# Minibinder mutations against a carboxymuconolactone decarboxylase family protein

The target was a carboxymuconolactone decarboxylase family protein from Actinomycetota.

Target sequence: MTDAPRLRKLAAADLEPGQLALYEAITGPLAQAPLPFQVVDAAGGLEGPFNGYLRQPILGTALLALGSAVGGGMSLSGRERELAILVVAAHQRGDFMRYAHEAIGLEVGLTEVELEALRGGRLDVFVDEHEQAVAQITQQLVTSGDLDDDAYRAAVDALGEATLFELLTLVGFYFTLALQMRVFRVGVPADS

Starting binder: EDIEDLAPDDNGSSEENFKKLFMLLSKYIELDKKIRSGDASEEDVEKIKEAAKLIVEHFIKSFR

Computed backbone of the complex, before any changes:
Amino acid sequence: MTDAPRLRKLAAADLEPGQLALYEAITGPLAQAPLPFQVVDAAGGLEGPFNGYLRQPILGTALLALGSAVGGGMSLSGRERELAILVVAAHQRGDFMRYAHEAIGLEVGLTEVELEALRGGRLDVFVDEHEQAVAQITQQLVTSGDLDDDAYRAAVDALGEATLFELLTLVGFYFTLALQMRVFRVGVPADS
Amino acid sequence: EDIEDLAPDDNGSSEENFKKLFMLLSKYIELDKKIRSGDASEEDVEKIKEAAKLIVEHFIKSFR
């Protein structure tokens, strides 16, 4: 079945010390944090991208560090980061990504109407000009992989170079996670 | 330089916290190499756990 998970969830007893360090950081402080999405299942298996991170723990740890940097933001607001992530998730059919980031989206003020629109690829619900630019630029990036000269100039005029760099980095990071989770057939947690 | 000093600082700038993240990742990689080569002490094993824990603490704050 093409929808079955492709990566076995690793048990703590089978982990090398570097893997175990990452595993314990996730099952401890991350799982205990008041986050609105599940990262560990009832059997101790890691959810979302984190089971895959154990396969290459140096890369997994680096992805956590980059995730911290892009997730903390520089110029983008929490709403703008989440709407961009949800545009990526819709295009890439990232079920776990949508599950987690709709929950975070509600916490940063995205509404149910906005979430429904994002699922359908509709961006006209965003009336703030800066948010509109983020949504539209992200849509162009996921569909075409680039910005032509006119779109690039409009993006720089709307966001500035620094914010555009931030958005490109955020989109690329979540594209990477979506690719990993799609290829490994990662779904949503069973109790979601 | 100590790993404990690299915890996220709620009052620190994003740049300061990002520098801490880079140092934590560098330490994690260094310690992982020692462990895989068989050169690690018990102290090194505890340090990699602390580095991973602190990287995750930075990651948790990114959702706020």
């Amino acid at each position: 079945m093409t929808d079955a998970p492709r990566l076995r969830k690793l048990a703590a007893a089978d982990l090398e010390p570097g893997q175990l360090a990452l595993y314990e950081a996730i099952t401890g402080p991350l799982a205990q944090a008041p986050l609105p999405f599940q990262v560990v299942d009832a059997a101790g298996g890691l959810e979302g991208p984190f089971n895959g991170y154990l396969r290459q723990p140096i890369l997994g740890t680096a992805l956590l560090a980059l995730g911290s940097a892009v997730g903390g933001g520089m110029s983008l607001s929490g709403r703008e980061r989440e709407l961009a992530i949800l545009v990526v998730a819709a295009h890439q059919r990232g079920d776990f990504m949508r599950y987690a980031h709709e929950a975070i989206g509600l916490e940063v003020g995205l509404t149910e109407v906005e979430l429904e629109a994002l699922r359908g690829g509709r961006l006209d619900v965003f009336v703030d000009e800066h948010e509109q630019a983020v949504a539209q630029i992200t849509q162009q990036l996921v569909t075409s992989g680039d910005l032509d000269d006119d779109a690039y100039r409009a993006a720089v005029d709307a966001l500035g170079e620094a914010t555009l760099f931030e958005l490109l980095t955020l989109v690329g990071f979540y594209f990477t996670l979506a690719l990993q989770m799609r290829v490994f057939r990662v779904g949503v947690p069973a109790d979601s | 330089e100590d790993i404990e000093d690299l915890a996220p600082d709620d009052n620190g700038s994003s740049e300061e916290n990002f520098k801490k993240l880079f140092m934590l990742l560098s330490k994690y990689i260094e310690l992982d190499k020692k462990i895989r080569s068989g050169d690690a002490s018990e102290e090194d094993v505890e340090k990699i756990k602390e580095a991973a824990k602190l990287i995750v603490e930075h990651f948790i704050k990114s959702f706020r």

All structures and outcomes here were computed predictions, untested by experiment.

## L25V

Leu25, in the binder's first helix, lay against target Thr61 and Ala62. L25V was predicted to improve binding, and this candidate became the current lead. Valine only grazed target Thr61 and Ala65, and binder Phe59 stopped resting on target Ser68. The contacts did not explain the gain.

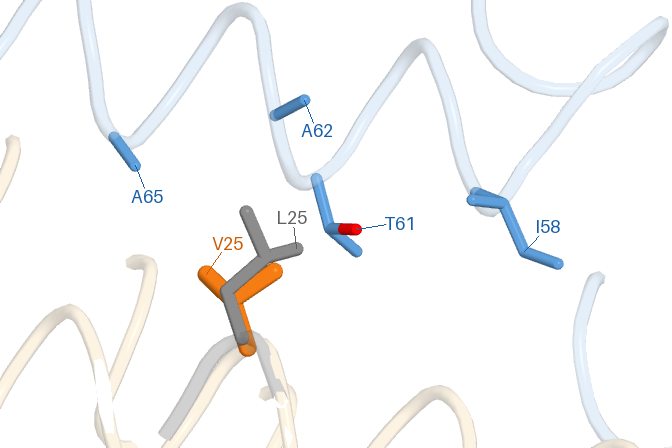
L25V near target Thr61, Ala62 and Ala65, with the old side chain gray, the new one orange and target residues blue. Throughout, dashed lines are the polar contacts of just the one model drawn; some don't hold up in repeat predictions, and the text doesn't count them.

## R64L

The binder's terminal Arg64 hydrogen-bonded to the backbone of target Pro34 and formed a salt bridge with target Glu107. No effect on affinity was expected from R64L, so arginine stayed. Leucine leaned on Pro34, perhaps trading exposed polar interactions for a nonpolar contact of similar worth.

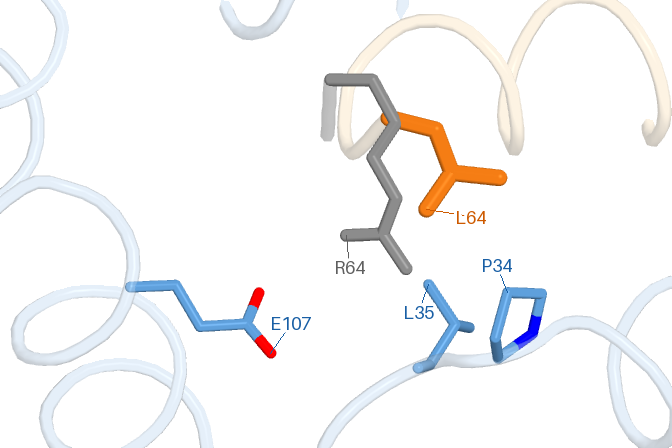
R64L beside target Pro34, Leu35 and Glu107.

## S62A

Ser62, late in the binder's second helix, touched target Ser68 and Gly71. The S62A candidate bound worse in the model and was dropped. Alanine kept only Ser68, while binder Phe63 lost target Leu35 and Phe37. Serine may have helped position the end of the helix.

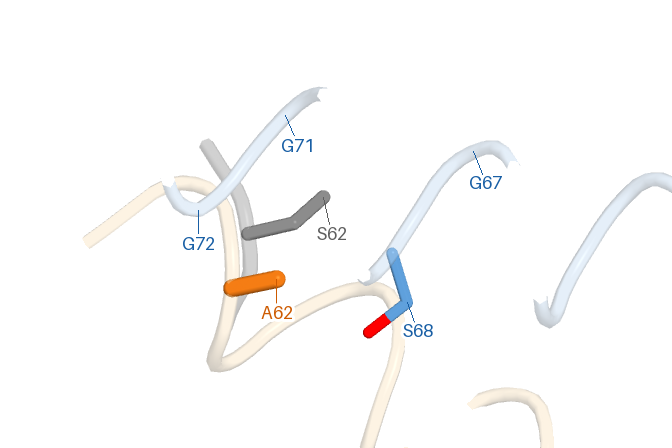
S62A beside target Ser68 and Gly71.

## F18L

Phe18, in the binder's first helix, rested on target Ala69. Following F18L, predicted binding was enhanced, and the mutation joined the current lead. Leucine kept Ala69, and binder Phe22 gained target Ala65, although binder Ser62 lost target Gly71. The smaller hydrophobic side chain may have let the helix settle better.

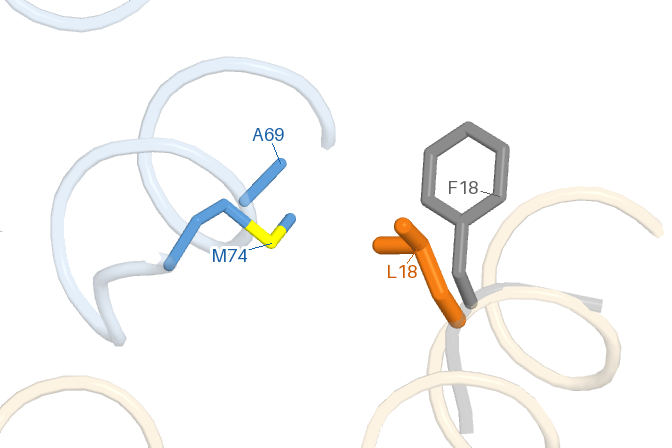
F18L near target Ala69 and Met74.

## V56Y

Val56, in the binder's second helix, sat against target Ala25 and Leu30. V56Y was predicted to weaken binding greatly and was discarded. Tyrosine added target Ile26 and Leu64, and some contacts formed elsewhere, but binder Phe22, Phe59 and Ile60 lost target Ala65, Leu30 and Pro29, respectively. The bulky ring probably disturbed the surrounding fit.

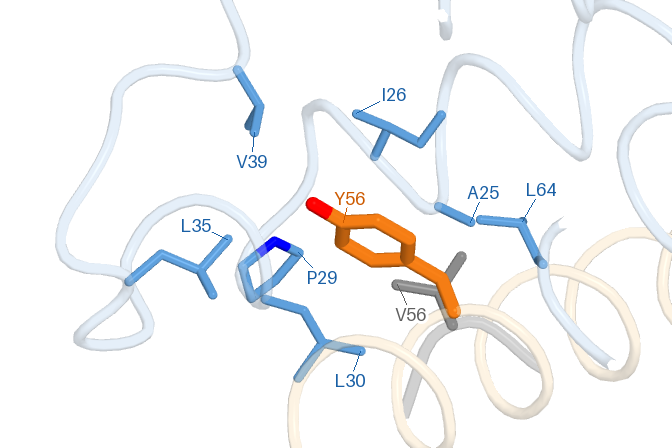
V56Y among target Ala25, Ile26, Leu30 and Leu64.

## F63N

Phe63, ending the binder's second helix, met target Leu35, Phe37 and Ile104. The computed effect of F63N on affinity was detrimental, and phenylalanine stayed. Asparagine merely brushed target Gly67, Ser68 and Gly71, and binder Phe59 lost target Phe50. New backbone hydrogen bonds to target Ser68 and Gly72 apparently did not repay the lost hydrophobic contact in this candidate.

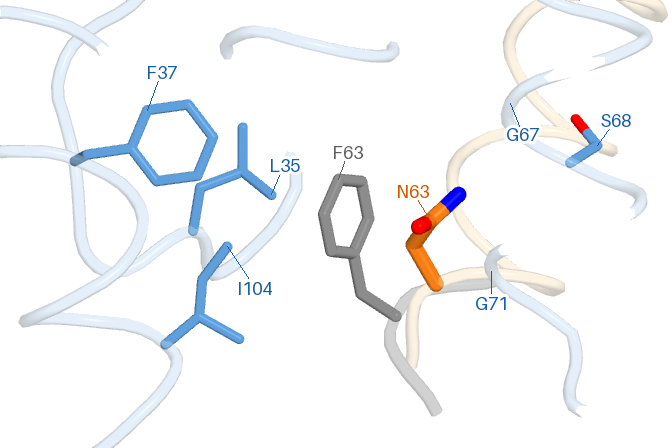
F63N with target Leu35, Phe37, Gly67, Ser68 and Ile104.

## L18Y

Binder Leu18 touched target Ala69. The L18Y candidate was predicted to bind worse and was set aside. Tyrosine kept Ala69 and reached target Met74, while binder Ser62 regained target Gly71. Since leucine outperformed both phenylalanine and tyrosine, this site seemed to suit a smaller aliphatic group, whatever extra contacts a ring offered.

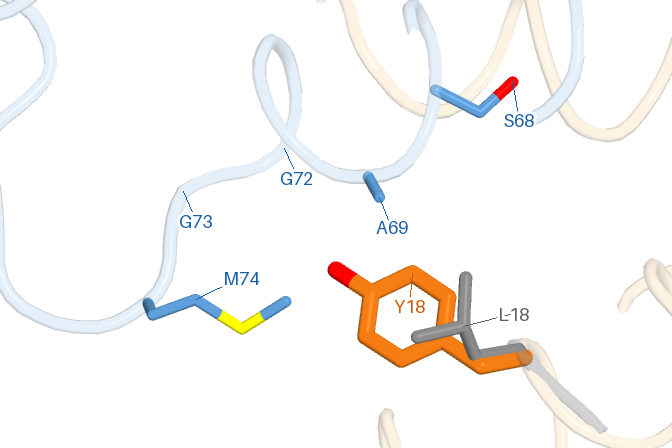
L18Y near target Ala69 and Met74.

## F63Y

Binder Phe63 occupied the hydrophobic patch of target Leu35, Phe37 and Ile104. Following F63Y, modelled binding was reduced, and the current lead stood. Tyrosine held Leu35 and Ile104 but lost Phe37. Its hydroxyl may have been awkward to accommodate among nonpolar side chains.

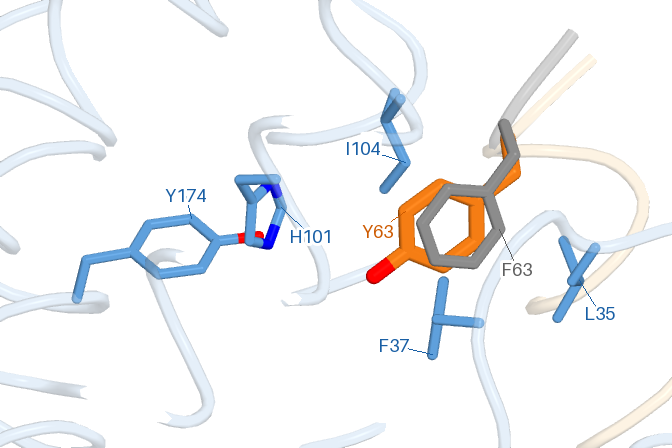
F63Y among target Leu35, Phe37 and Ile104.

## Y28Q

Tyr28, in the binder's first helix, hydrogen-bonded to the backbone of target Gly18 and nestled against that residue and target Pro57, Ile58 and Thr61. Y28Q weakened predicted binding sharply and was rejected. The candidate could not be placed reliably on the target. Glutamine can form hydrogen bonds, but probably lacked the reach and broad surface needed here.

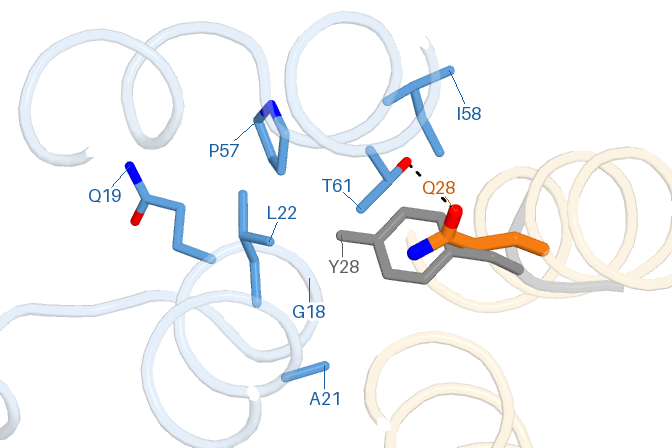
Y28Q with target Gly18, Pro57, Ile58 and Thr61.

## K49R

Lys49, in the binder's second helix, lay on target Ala21. K49R had essentially no expected effect on affinity and was not kept. Arginine retained Ala21 and added a salt bridge to target Glu24, while binder Ile48 lost Ala21. Surface salt bridges compete with water, which may have limited the benefit.

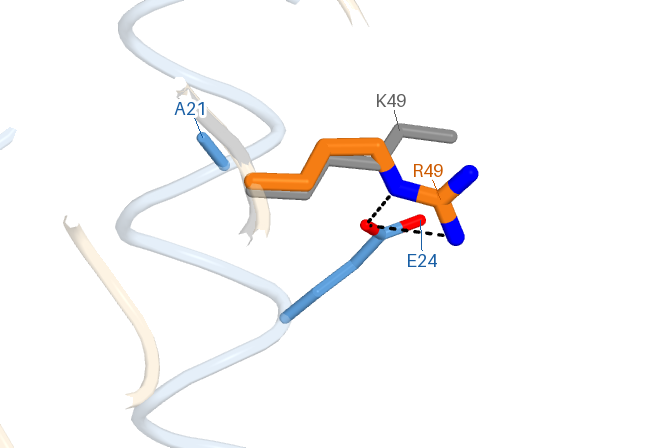
K49R beside target Ala21 and Glu24.

## S14H and L21A

In the binder's first helix, Ser14 had no steady target contact, and Leu21 touched target Ala65. The candidate with S14H and L21A bound better in the model and became the current lead. His14 hydrogen-bonded to the backbone of target Ala69 and lay against target Ala69, Gly72 and Met74, while Ala21 scarcely reached Ala65. Binder Val25 gained target Ala62, and binder Ser62 regained target Gly71. Histidine may have extended the interface and alanine may have eased the fit, but neither was tested alone.

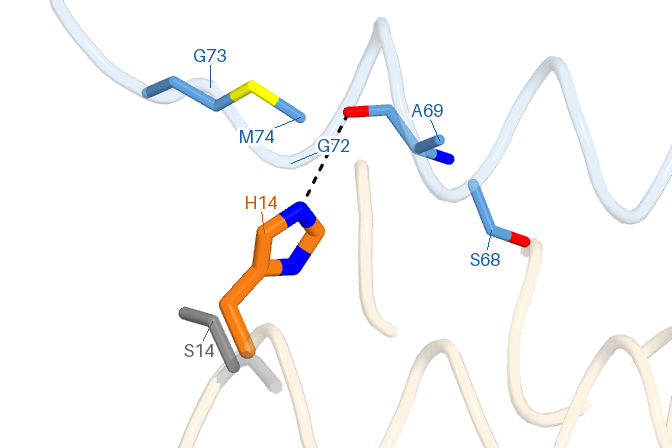
S14H beside target Ala69, Gly72 and Met74.

## E57L

Glu57, in the binder's second helix, made no lasting contact with the target. Following E57L, predicted binding was essentially unaltered, so glutamate remained. Leucine only skimmed target Pro29, probably burying too little surface to matter.

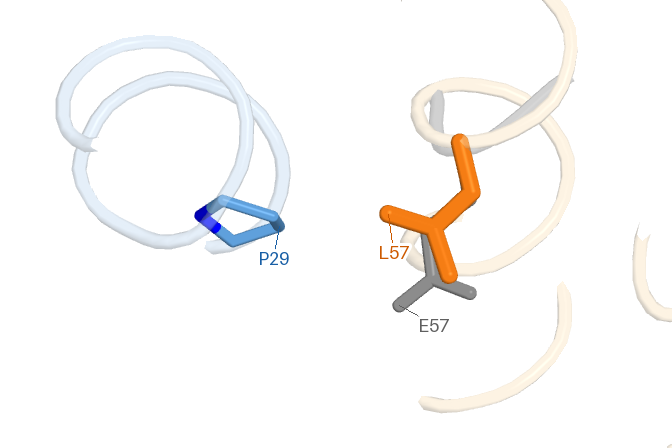
E57L near target Pro29.

## I29T

Ile29, in the binder's first helix, rested against target Ile58. I29T had no appreciable effect on computed binding and was not adopted. Threonine kept the contact, and binder Asp32 also settled against Ile58. A smaller branched side chain seemed sufficient here.

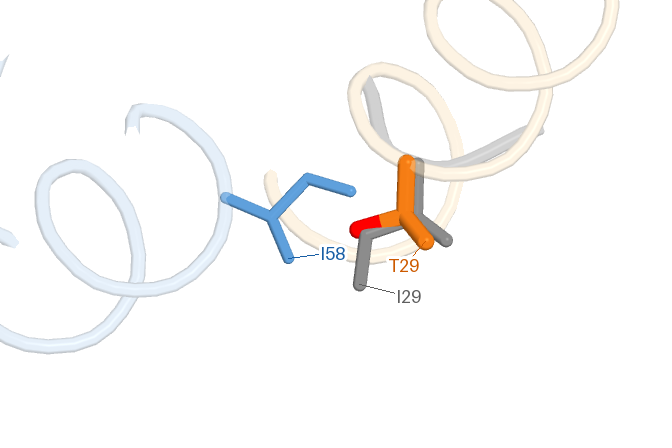
I29T beside target Ile58.

## R36K and F63N

Arg36, in the binder's first helix, grazed target Ile58, while binder Phe63 met target Leu35, Phe37 and Ile104. No net effect on affinity was expected from R36K with F63N, and neither was kept. Lys36 brushed target Glu16, and Asn63 left the hydrophobic patch and hydrogen-bonded to the backbone of target Gly67. Binder Leu18 gained target Ser68, while binder Phe59 and Ser62 lost target Phe50 and Gly71, respectively. F63N alone had hurt an earlier lead, so the difference could have reflected R36K or the intervening S14H and L21A.

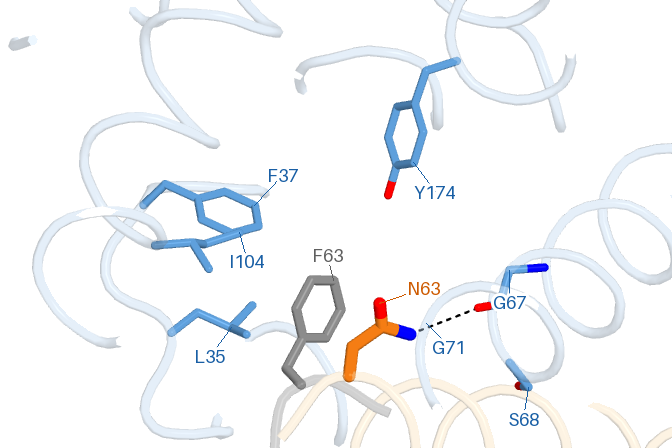
F63N with target Leu35, Phe37, Gly67 and Ile104.

## F59E

Phe59, in the binder's second helix, sat among target Leu30, Phe50, Leu64 and Gly67, and its backbone hydrogen-bonded to target Ser68. The F59E candidate was predicted to bind far worse and was dropped. No dependable bound arrangement emerged. Replacing the ring with a charge in such nonpolar surroundings was the likely cause.

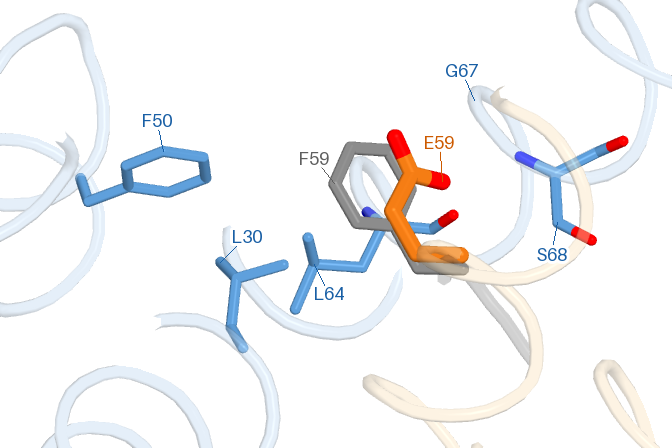
F59E with target Leu30, Phe50, Leu64, Gly67 and Ser68.

## K49S and V56K

Binder Lys49 touched target Ala21, and binder Val56 touched target Ala25 and Leu30. Following K49S and V56K, modelled binding was greatly reduced, and both were discarded. The binder's position became uncertain. Burying a long, charged lysine at valine's site was a plausible cause, although K49S could have contributed.

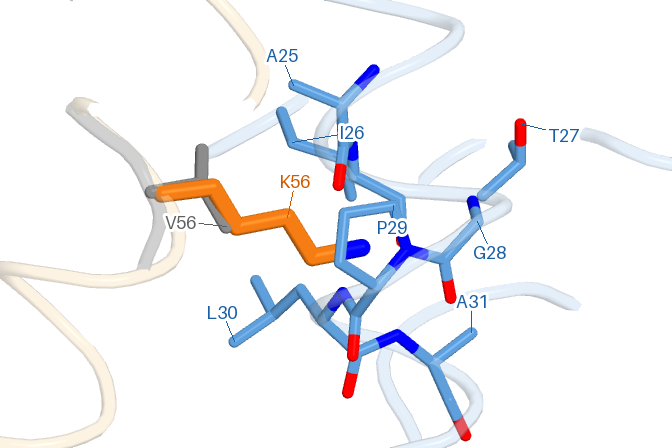
V56K, with the candidate laid onto the earlier design's pose, near target Ala25, Ile26 and Leu30.

## R64K

In the current lead, binder Arg64 no longer held any steady target contact. R64K was predicted to leave binding about the same and was not carried forward. Lysine found no stable partner either, consistent with a terminus that contributed little.

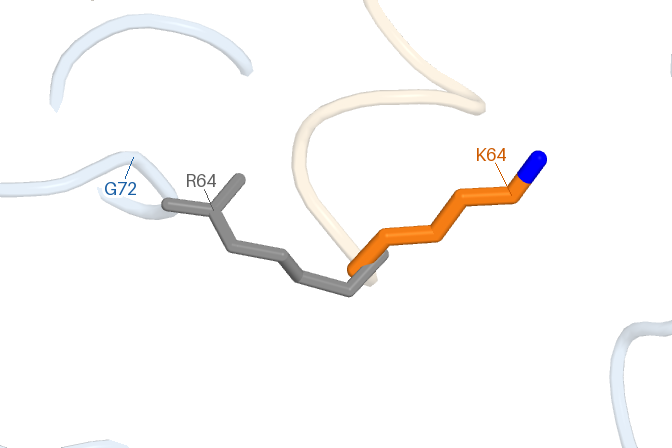
R64K near target Gly72.

## D32E

Asp32, in the binder's first helix, lightly touched target Gly18 and Ile58. The predicted effect of D32E on affinity was detrimental, so aspartate stayed. Glutamate lay more fully against Ile58, and distant binder His14 lost its hydrogen bond to target Ala69. The longer side chain may have shifted the helix or pressed a charge against nonpolar surface.

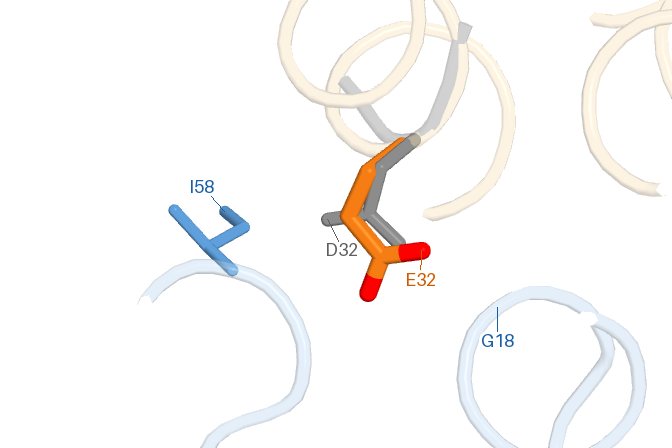
D32E beside target Gly18 and Ile58.

## The design with S14H, F18L, L21A and L25V

The best design overall carried these four mutations, all in the first helix, and was predicted to bind far better than the starting binder, with a confidently modelled interface.

Final binder: EDIEDLAPDDNGSHEENLKKAFMLVSKYIELDKKIRSGDASEEDVEKIKEAAKLIVEHFIKSFR

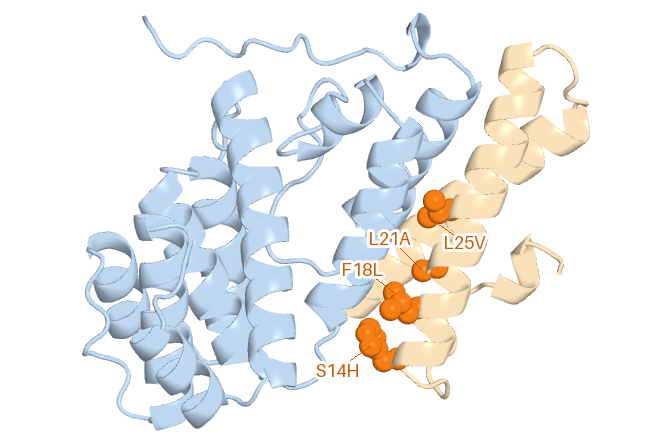
The final complex, with the target pale blue, the binder pale orange and the side chains changed by S14H, F18L, L21A and L25V as orange spheres.

## What the predictions favored

The predictions favored two aromatic anchors on the binder: Tyr28, hydrogen-bonded to target Gly18 beside target Pro57, Ile58 and Thr61, and Phe59, among target Leu30, Phe50 and Leu64. Binder position 56 suited a compact hydrophobic residue such as valine against target Ala25 and Leu30. At the end of that helix, serine was preferred to alanine at 62, and phenylalanine at 63 covered target Leu35, Phe37 and Ile104, although asparagine was tolerated in one combination.

Along the binder's first helix, the predictions favored modest side chains facing the target's alanine-rich surface: leucine at 18, valine at 25, and alanine at 21 together with histidine at 14. The mutations tried singly at binder positions 29, 49, 57 and 64 made little difference.

The changes to avoid, by these predictions, were polar or charged replacements for the rings at 28 and 59, bulk and probably charge at 56, aromatic rings at 18, tyrosine at 63 and a longer acid at 32. Added contacts alone were no assurance of better predicted binding.